Designing a minibinder against a Micrococcales peroxidase-related enzyme

An arginine stands out from a helix at the heart of this site, offering both a positive charge and a long stem to pack against. It belongs to the target, a peroxidase-related enzyme from Micrococcales, and the binder facing it has 66 residues. All structures and outcomes here come from computation, and none has been measured.

Target sequence: MEVPAEDELTEEQRASFASKASTNSVYFRMLSLTPGVTRARSELDNAIFLPRDGMPKAERELAAAVTSKVNDCIYCASVHARKAAGFSKREEEVDALLAAQLERNADWISADLAPLAEGQDERWSAIVTAAAELSRPRPALGAAHLEALRAQGLDDHEITDLLTASAFFAWANRLMLSLGDPSLPDAA

Starting binder: QTLEELKAEFGRKADAYLKENPDVEDPMYALLNLIENFGYEKGLDLPLPIFLEFQKVVEEVIKKNQ

This is the structural model for those sequences.
Amino acid sequence: MEVPAEDELTEEQRASFASKASTNSVYFRMLSLTPGVTRARSELDNAIFLPRDGMPKAERELAAAVTSKVNDCIYCASVHARKAAGFSKREEEVDALLAAQLERNADWISADLAPLAEGQDERWSAIVTAAAELSRPRPALGAAHLEALRAQGLDDHEITDLLTASAFFAWANRLMLSLGDPSLPDAA
Amino acid sequence: QTLEELKAEFGRKADAYLKENPDVEDPMYALLNLIENFGYEKGLDLPLPIFLEFQKVVEEVIKKNQ
Repeated sequence: MEVPAEDELTEEQRASFASKASTNSVYFRMLSLTPGVTRARSELDNAIFLPRDGMPKAERELAAAVTSKVNDCIYCASVHARKAAGFSKREEEVDALLAAQLERNADWISADLAPLAEGQDERWSAIVTAAAELSRPRPALGAAHLEALRAQGLDDHEITDLLTASAFFAWANRLMLSLGDPSLPDAA
Repeated sequence: QTLEELKAEFGRKADAYLKENPDVEDPMYALLNLIENFGYEKGLDLPLPIFLEFQKVVEEVIKKNQ
């Protein structure tokens, strides 16, 4: 597929992004070939990550990072883990998540996701585990995970925020991995 | 460019952003995103320790503009 050049984008394509900086991204320029979908994606991203009510912003970012770790989308995992650290100030916990090693089969799928929760307190362990199990190729989120989240004080709104952030990144990771991660220029 | 020079340059961009967008709903969220865009524009890797150095600048800029 040919990547649209920055100067070839239509007004509709430019308006579809959440940020003008998206025009720098090969990935977003490719998505904008379907500008209606790209606009809806931008609106959903804002609806997931900007609200002040519901699940705390750090924990929504954490859920996105966990899903990205499960799917081996290194760029997405790093970006959202950094935001989780930024909002929470929990550097050691985020470092542990980023450092977690998953043993993967020939299809790059890990049967054991427990390493993602190592080094986390009870609340973040429940969040990480729920996001990870939801993100399996066949989702394995169940009643015990919901009970653990409720035991940590999450209500149904907050649990839904977690699930939507995680599921949104399952969608995003598939597209990022298939169309290529956004590249950064090498430091000269 | 040294890390300190990059942080100073970013701090000027962050300050300008808040002045241009005084009603932004979530200044912290917006400026954390600005770190990512700055890294992209500069071709910088942002490992967590480096990202958090830029976040200290974000916090200073927000405090100065309150």

Each candidate mutates the incumbent, the best design so far, and is compared with it. Mutations always refer to the binder.

Problem: What does L52Y do in the binder's third helix?

Solution: The predicted effect is neutral, so the incumbent stays. Leu52 rests against target Glu91. Tyrosine keeps that contact, reaches target Ala85 and hydrogen-bonds to the Glu91 backbone. A larger, polar ring evidently fits here, but its extra contacts bring no clear gain.

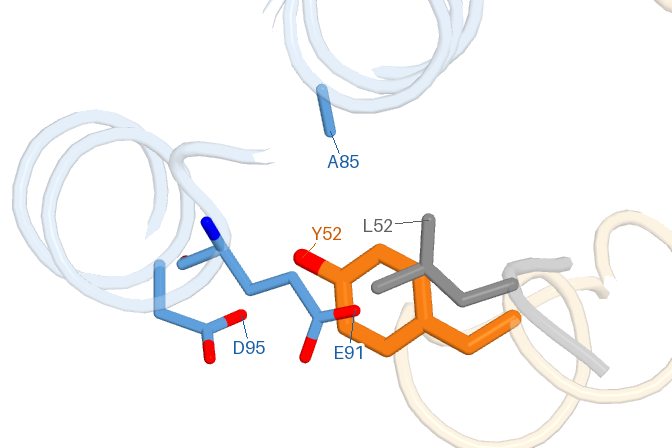
L52Y beside target Ala85, Glu91 and Asp95, with the old side chain gray, the new one orange and target residues blue. Only one of the repeated predictions is pictured each time, with dashes for its possible hydrogen bonds; a bond that most other predictions lack is treated as absent in the text.

Problem: How does E36R+L52E+E59D fare, spanning the second and third helices?

Solution: Its predicted effect is negative, and it is dropped. In the incumbent, Glu36 and Glu59 form salt bridges with target Arg82 and Lys89, while Leu52 touches target Glu91. The candidate has no reliable placement. Like charges may repel at positions 36 and 52, and Asp59 has less reach, but no single mutation can be blamed.

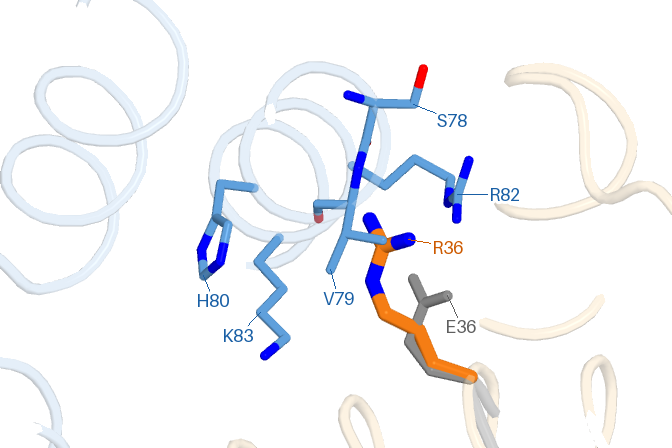
E36R laid onto the earlier pose, near target Val79, Arg82 and Lys83.

Problem: What follows from L32M in the second helix?

Solution: The predicted effect is strongly positive, and L32M enters the incumbent. Leucine touches only target Phe87, whereas methionine lies across Lys83, Gly86 and Phe87. Binder Leu52 also picks up target Ala85. The flexible, unbranched chain probably settles into the shallow space that the glycine leaves on the target helix.

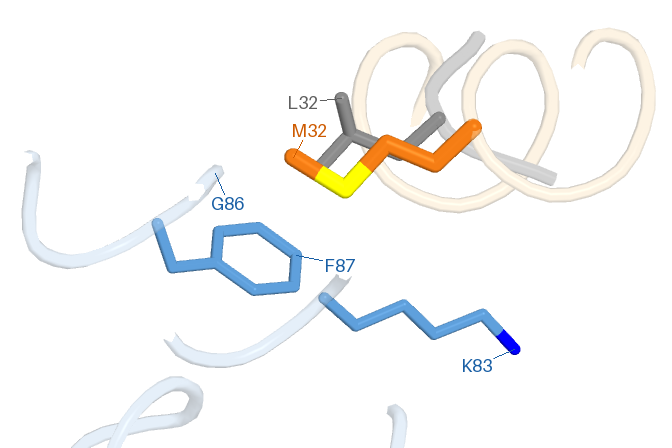
L32M with target Lys83, Gly86 and Phe87.

Problem: How does the third helix respond to E59L?

Solution: With a strongly negative predicted effect, so Glu59 stays. The glutamate pairs with target Lys89, which leucine only grazes. Binder Gln55 gains a hydrogen bond to that lysine and binder Tyr40 meets target Pro185, but these apparently cannot replace the charge pair.

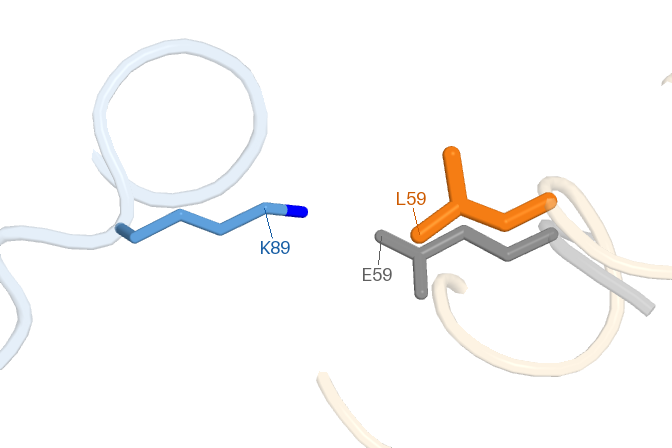
E59L and target Lys89.

Problem: What comes of E25Q+M32F+E60A, in a loop and two helices?

Solution: The candidate is rejected, its predicted effect being strongly negative. Before the change, the Glu25 backbone hydrogen-bonds to target Arg52, Met32 covers target Lys83, Gly86 and Phe87, and Glu60 has no lasting partner. Afterward, the binder cannot be placed with confidence. A rigid ring may crowd the methionine's space, though the three mutations cannot be separated.

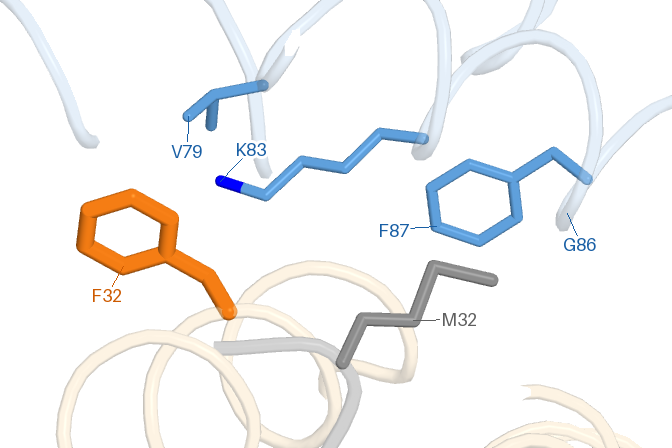
M32F laid onto the earlier pose, among target Val79, Lys83, Gly86 and Phe87.

Problem: What about L46M, in the loop before the third helix?

Solution: The prediction is essentially unchanged, and leucine remains. Leu46 both packs against target Arg82 and hydrogen-bonds to it through the binder backbone. Methionine retains only the hydrogen bond, suggesting that leucine's exact packing is dispensable.

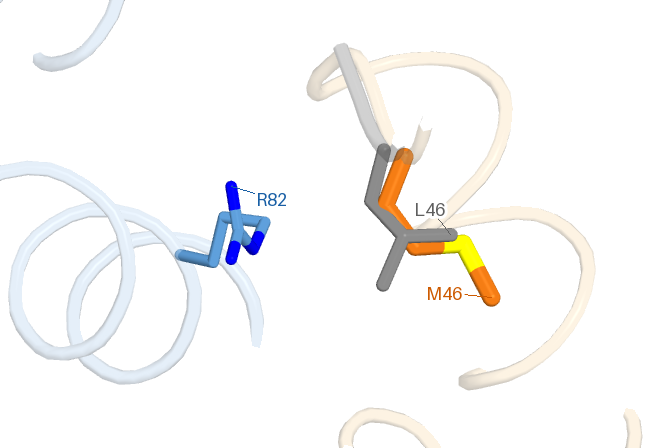
L46M next to target Arg82.

Problem: What happens with E36I in the second helix?

Solution: The predicted effect is sharply negative, and the incumbent stands. Glu36 lies against target Val79 while pairing with Arg82. With isoleucine, no dependable binding arrangement emerges. A nonpolar group might suit the valine, but it offers nothing to the arginine's charge.

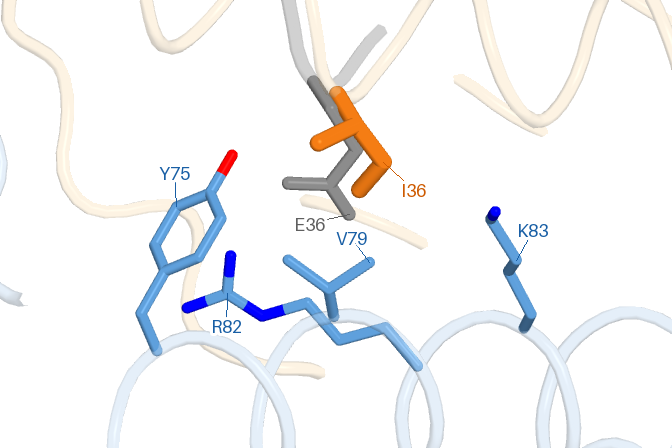
E36I amid target Tyr75, Val79, Arg82 and Lys83.

Problem: How does L46S play out in the loop?

Solution: A large negative effect is predicted, so Leu46 is kept. Serine loses both the packing and the backbone hydrogen bond with target Arg82, and the binder shifts. Since serine has the same backbone groups, its small side chain may be failing to hold the loop in place.

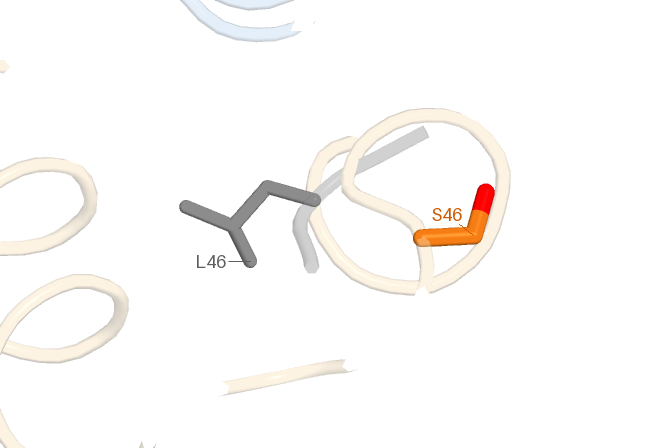
L46S with the old binder laid onto the new pose, and no target residue close enough to draw.

Problem: And L46E, at the same position?

Solution: The predicted effect is neutral, leaving the incumbent as it is. Glutamate only brushes target Arg82, without leucine's packing or backbone hydrogen bond, so the contacts do not explain the tolerance. Perhaps side-chain length, shared by leucine, methionine and glutamate, matters more than any one contact.

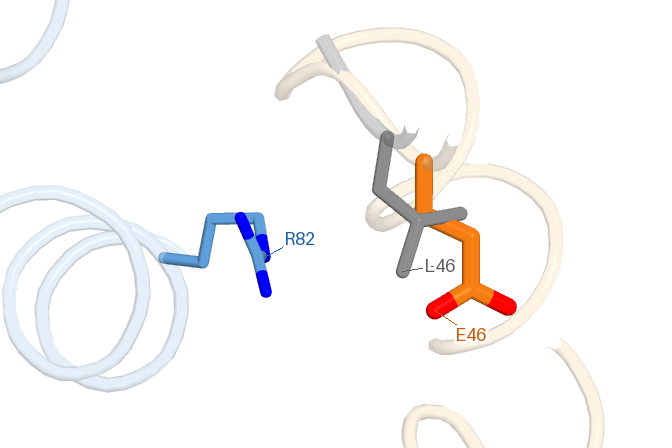
L46E near target Arg82.

Problem: What does E36P do to the second helix?

Solution: Its predicted effect is heavily negative, and it is discarded. Glutamate's hold on target Val79 and Arg82 gives way to an uncertain placement. Proline removes the charge and also lacks the backbone NH that a helix uses, so it may disturb the fold as well.

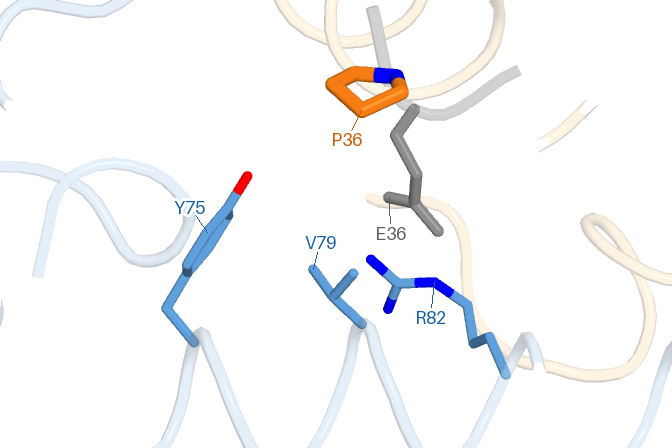
E36P laid onto the earlier pose, by target Tyr75, Val79 and Arg82.

Problem: Where does E36N lead?

Solution: To a strongly negative predicted effect, so Glu36 remains. Asparagine still touches target Val79, but its link to Arg82 is a hydrogen bond rather than a salt bridge. The binder moves: Met28 loses target Phe87 and Leu52 loses target Ala85, while Tyr40 gains target Pro182. All the replacements tried here suggest a need for glutamate's charge, possibly with its reach.

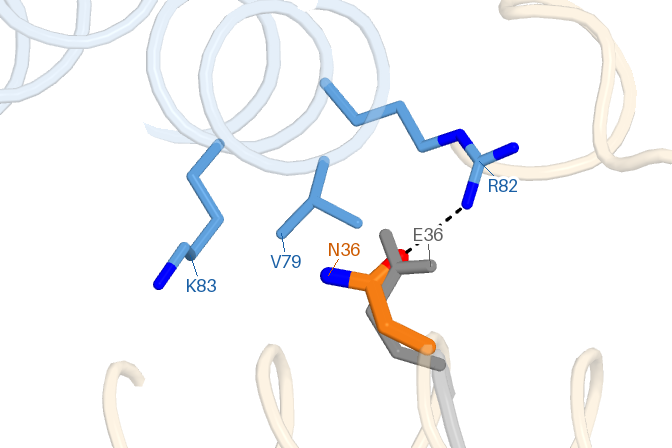
E36N with target Val79, Arg82 and Lys83.

Problem: What is the result of N37R, one residue along?

Solution: The predicted effect is negative, and the mutation is not kept. Asn37 touches target Ala21 and hydrogen-bonds to Asn24, which arginine scarcely reaches. In the shifted complex, binder Met28 gains target Lys83 and Gly86, and binder Asn33 bonds to target Ser19. However, binder Asp26 loses its salt bridge with target Lys57, and binder Tyr29 leaves target Phe49 and Leu50. The longer side chain probably displaces the binder at the expense of these contacts.

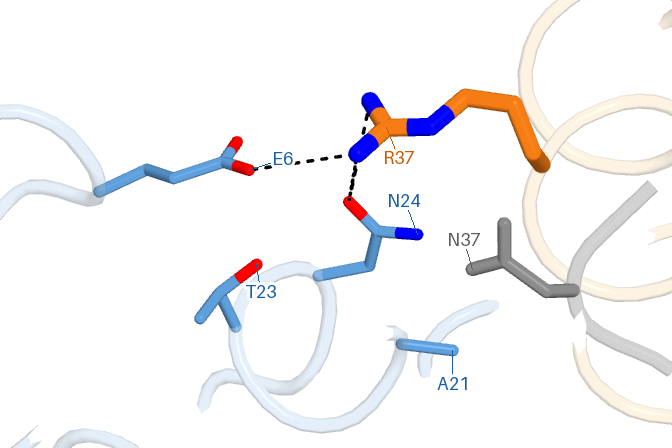
N37R near target Glu6, Ala21, Thr23 and Asn24.

Problem: How does Q55N fare in the third helix?

Solution: The predicted effect is positive, and it joins L32M in the incumbent. Gln55 rests on target Gly86, while asparagine hydrogen-bonds to that glycine's backbone. Glycine leaves the main chain accessible, and in this setting the shorter amide seems better placed to use it.

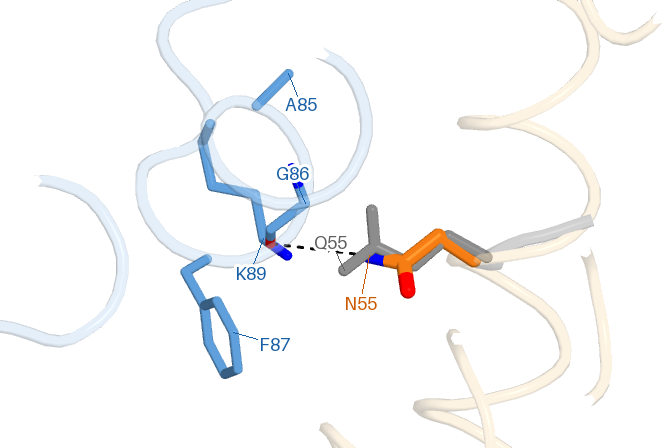
Q55N beside target Ala85, Gly86, Phe87 and Lys89.

Problem: What does L48W bring to the same helix?

Solution: A strongly negative predicted effect, so leucine stays. Leu48 nestles among target Arg82, Ala85, Glu91, Val94 and Asp95. With tryptophan, the modelled complex becomes unreliable, probably because the double ring is too bulky for this hollow.

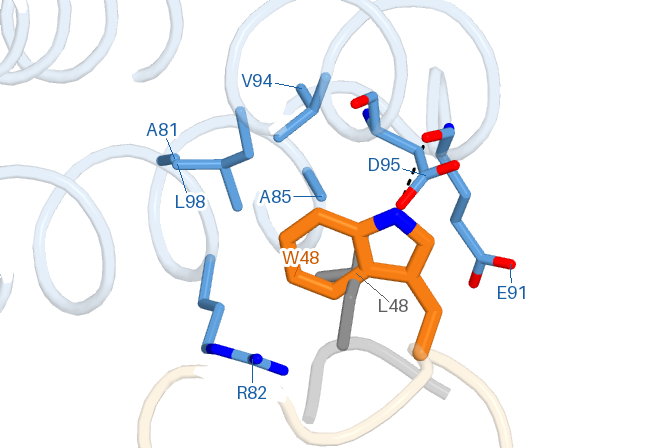
L48W among target Ala81, Arg82, Ala85, Glu91, Val94, Asp95 and Leu98.

Problem: What happens with M28E+N55Q+K56E, across the second and third helices?

Solution: The predicted effect is positive, and this candidate becomes the incumbent. Glu28 touches target Phe87 as methionine did. Restored Gln55 trades the hydrogen bond for packing on target Gly86, and position 56 has no stable partner either way. Binder Asp26 gains target Leu50, Tyr29 bonds to target Glu61, and Leu48 reaches target Leu98, while Tyr40 loses its packing on target Asn24. Added negative charge may suit this lysine- and arginine-rich site, but the gain belongs to the combination.

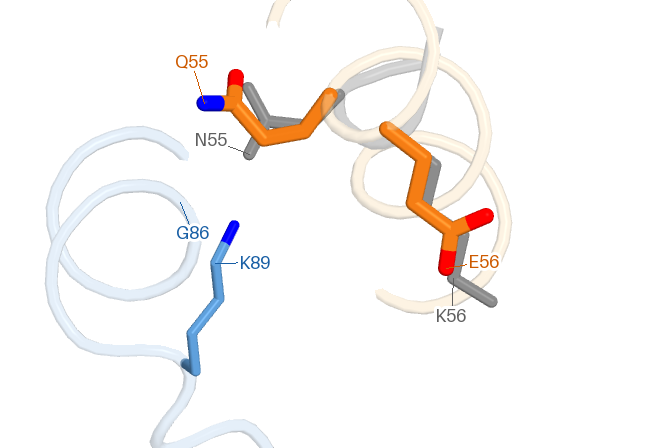
N55Q and K56E with target Gly86 and Lys89.

This is the best design overall. It differs from the start by M28E+L32M+K56E, is predicted to be far better, and has a confidently modelled interface.

Final binder: QTLEELKAEFGRKADAYLKENPDVEDPEYALMNLIENFGYEKGLDLPLPIFLEFQEVVEEVIKKNQ

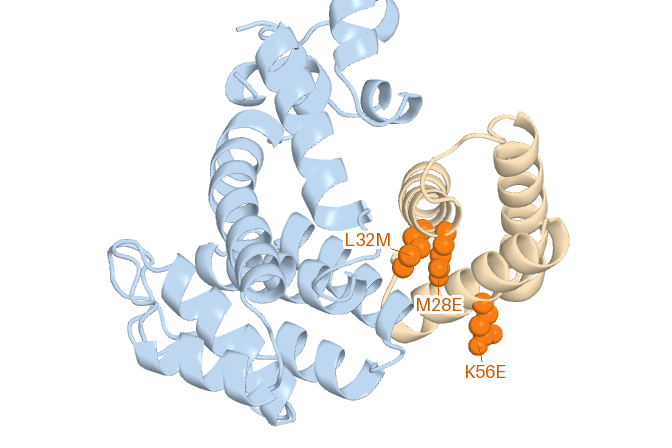
The final complex, with the target pale blue, the binder pale orange and side chains that differ from the start as orange spheres.

The predictions favor a binder that answers the target's positive charges, with Glu36 facing Arg82 and Glu59 facing Lys89. They favor flexible methionine at binder position 32, across target Lys83, Gly86 and Phe87, and leucine at 48 in the hollow by target Ala85 and Val94. Binder Asp26 and Tyr29, never mutated here, hold the patch around target Phe49, Leu50 and Lys57.

There is more freedom at binder position 46, which accepts leucine, methionine or glutamate, and at 52, which accepts leucine or tyrosine. Either amide can serve at 55, with asparagine ahead when compared alone. The predictions argue against removing the charge at 36 or 59, shrinking 46 to serine, or introducing arginine at 37 or tryptophan at 48.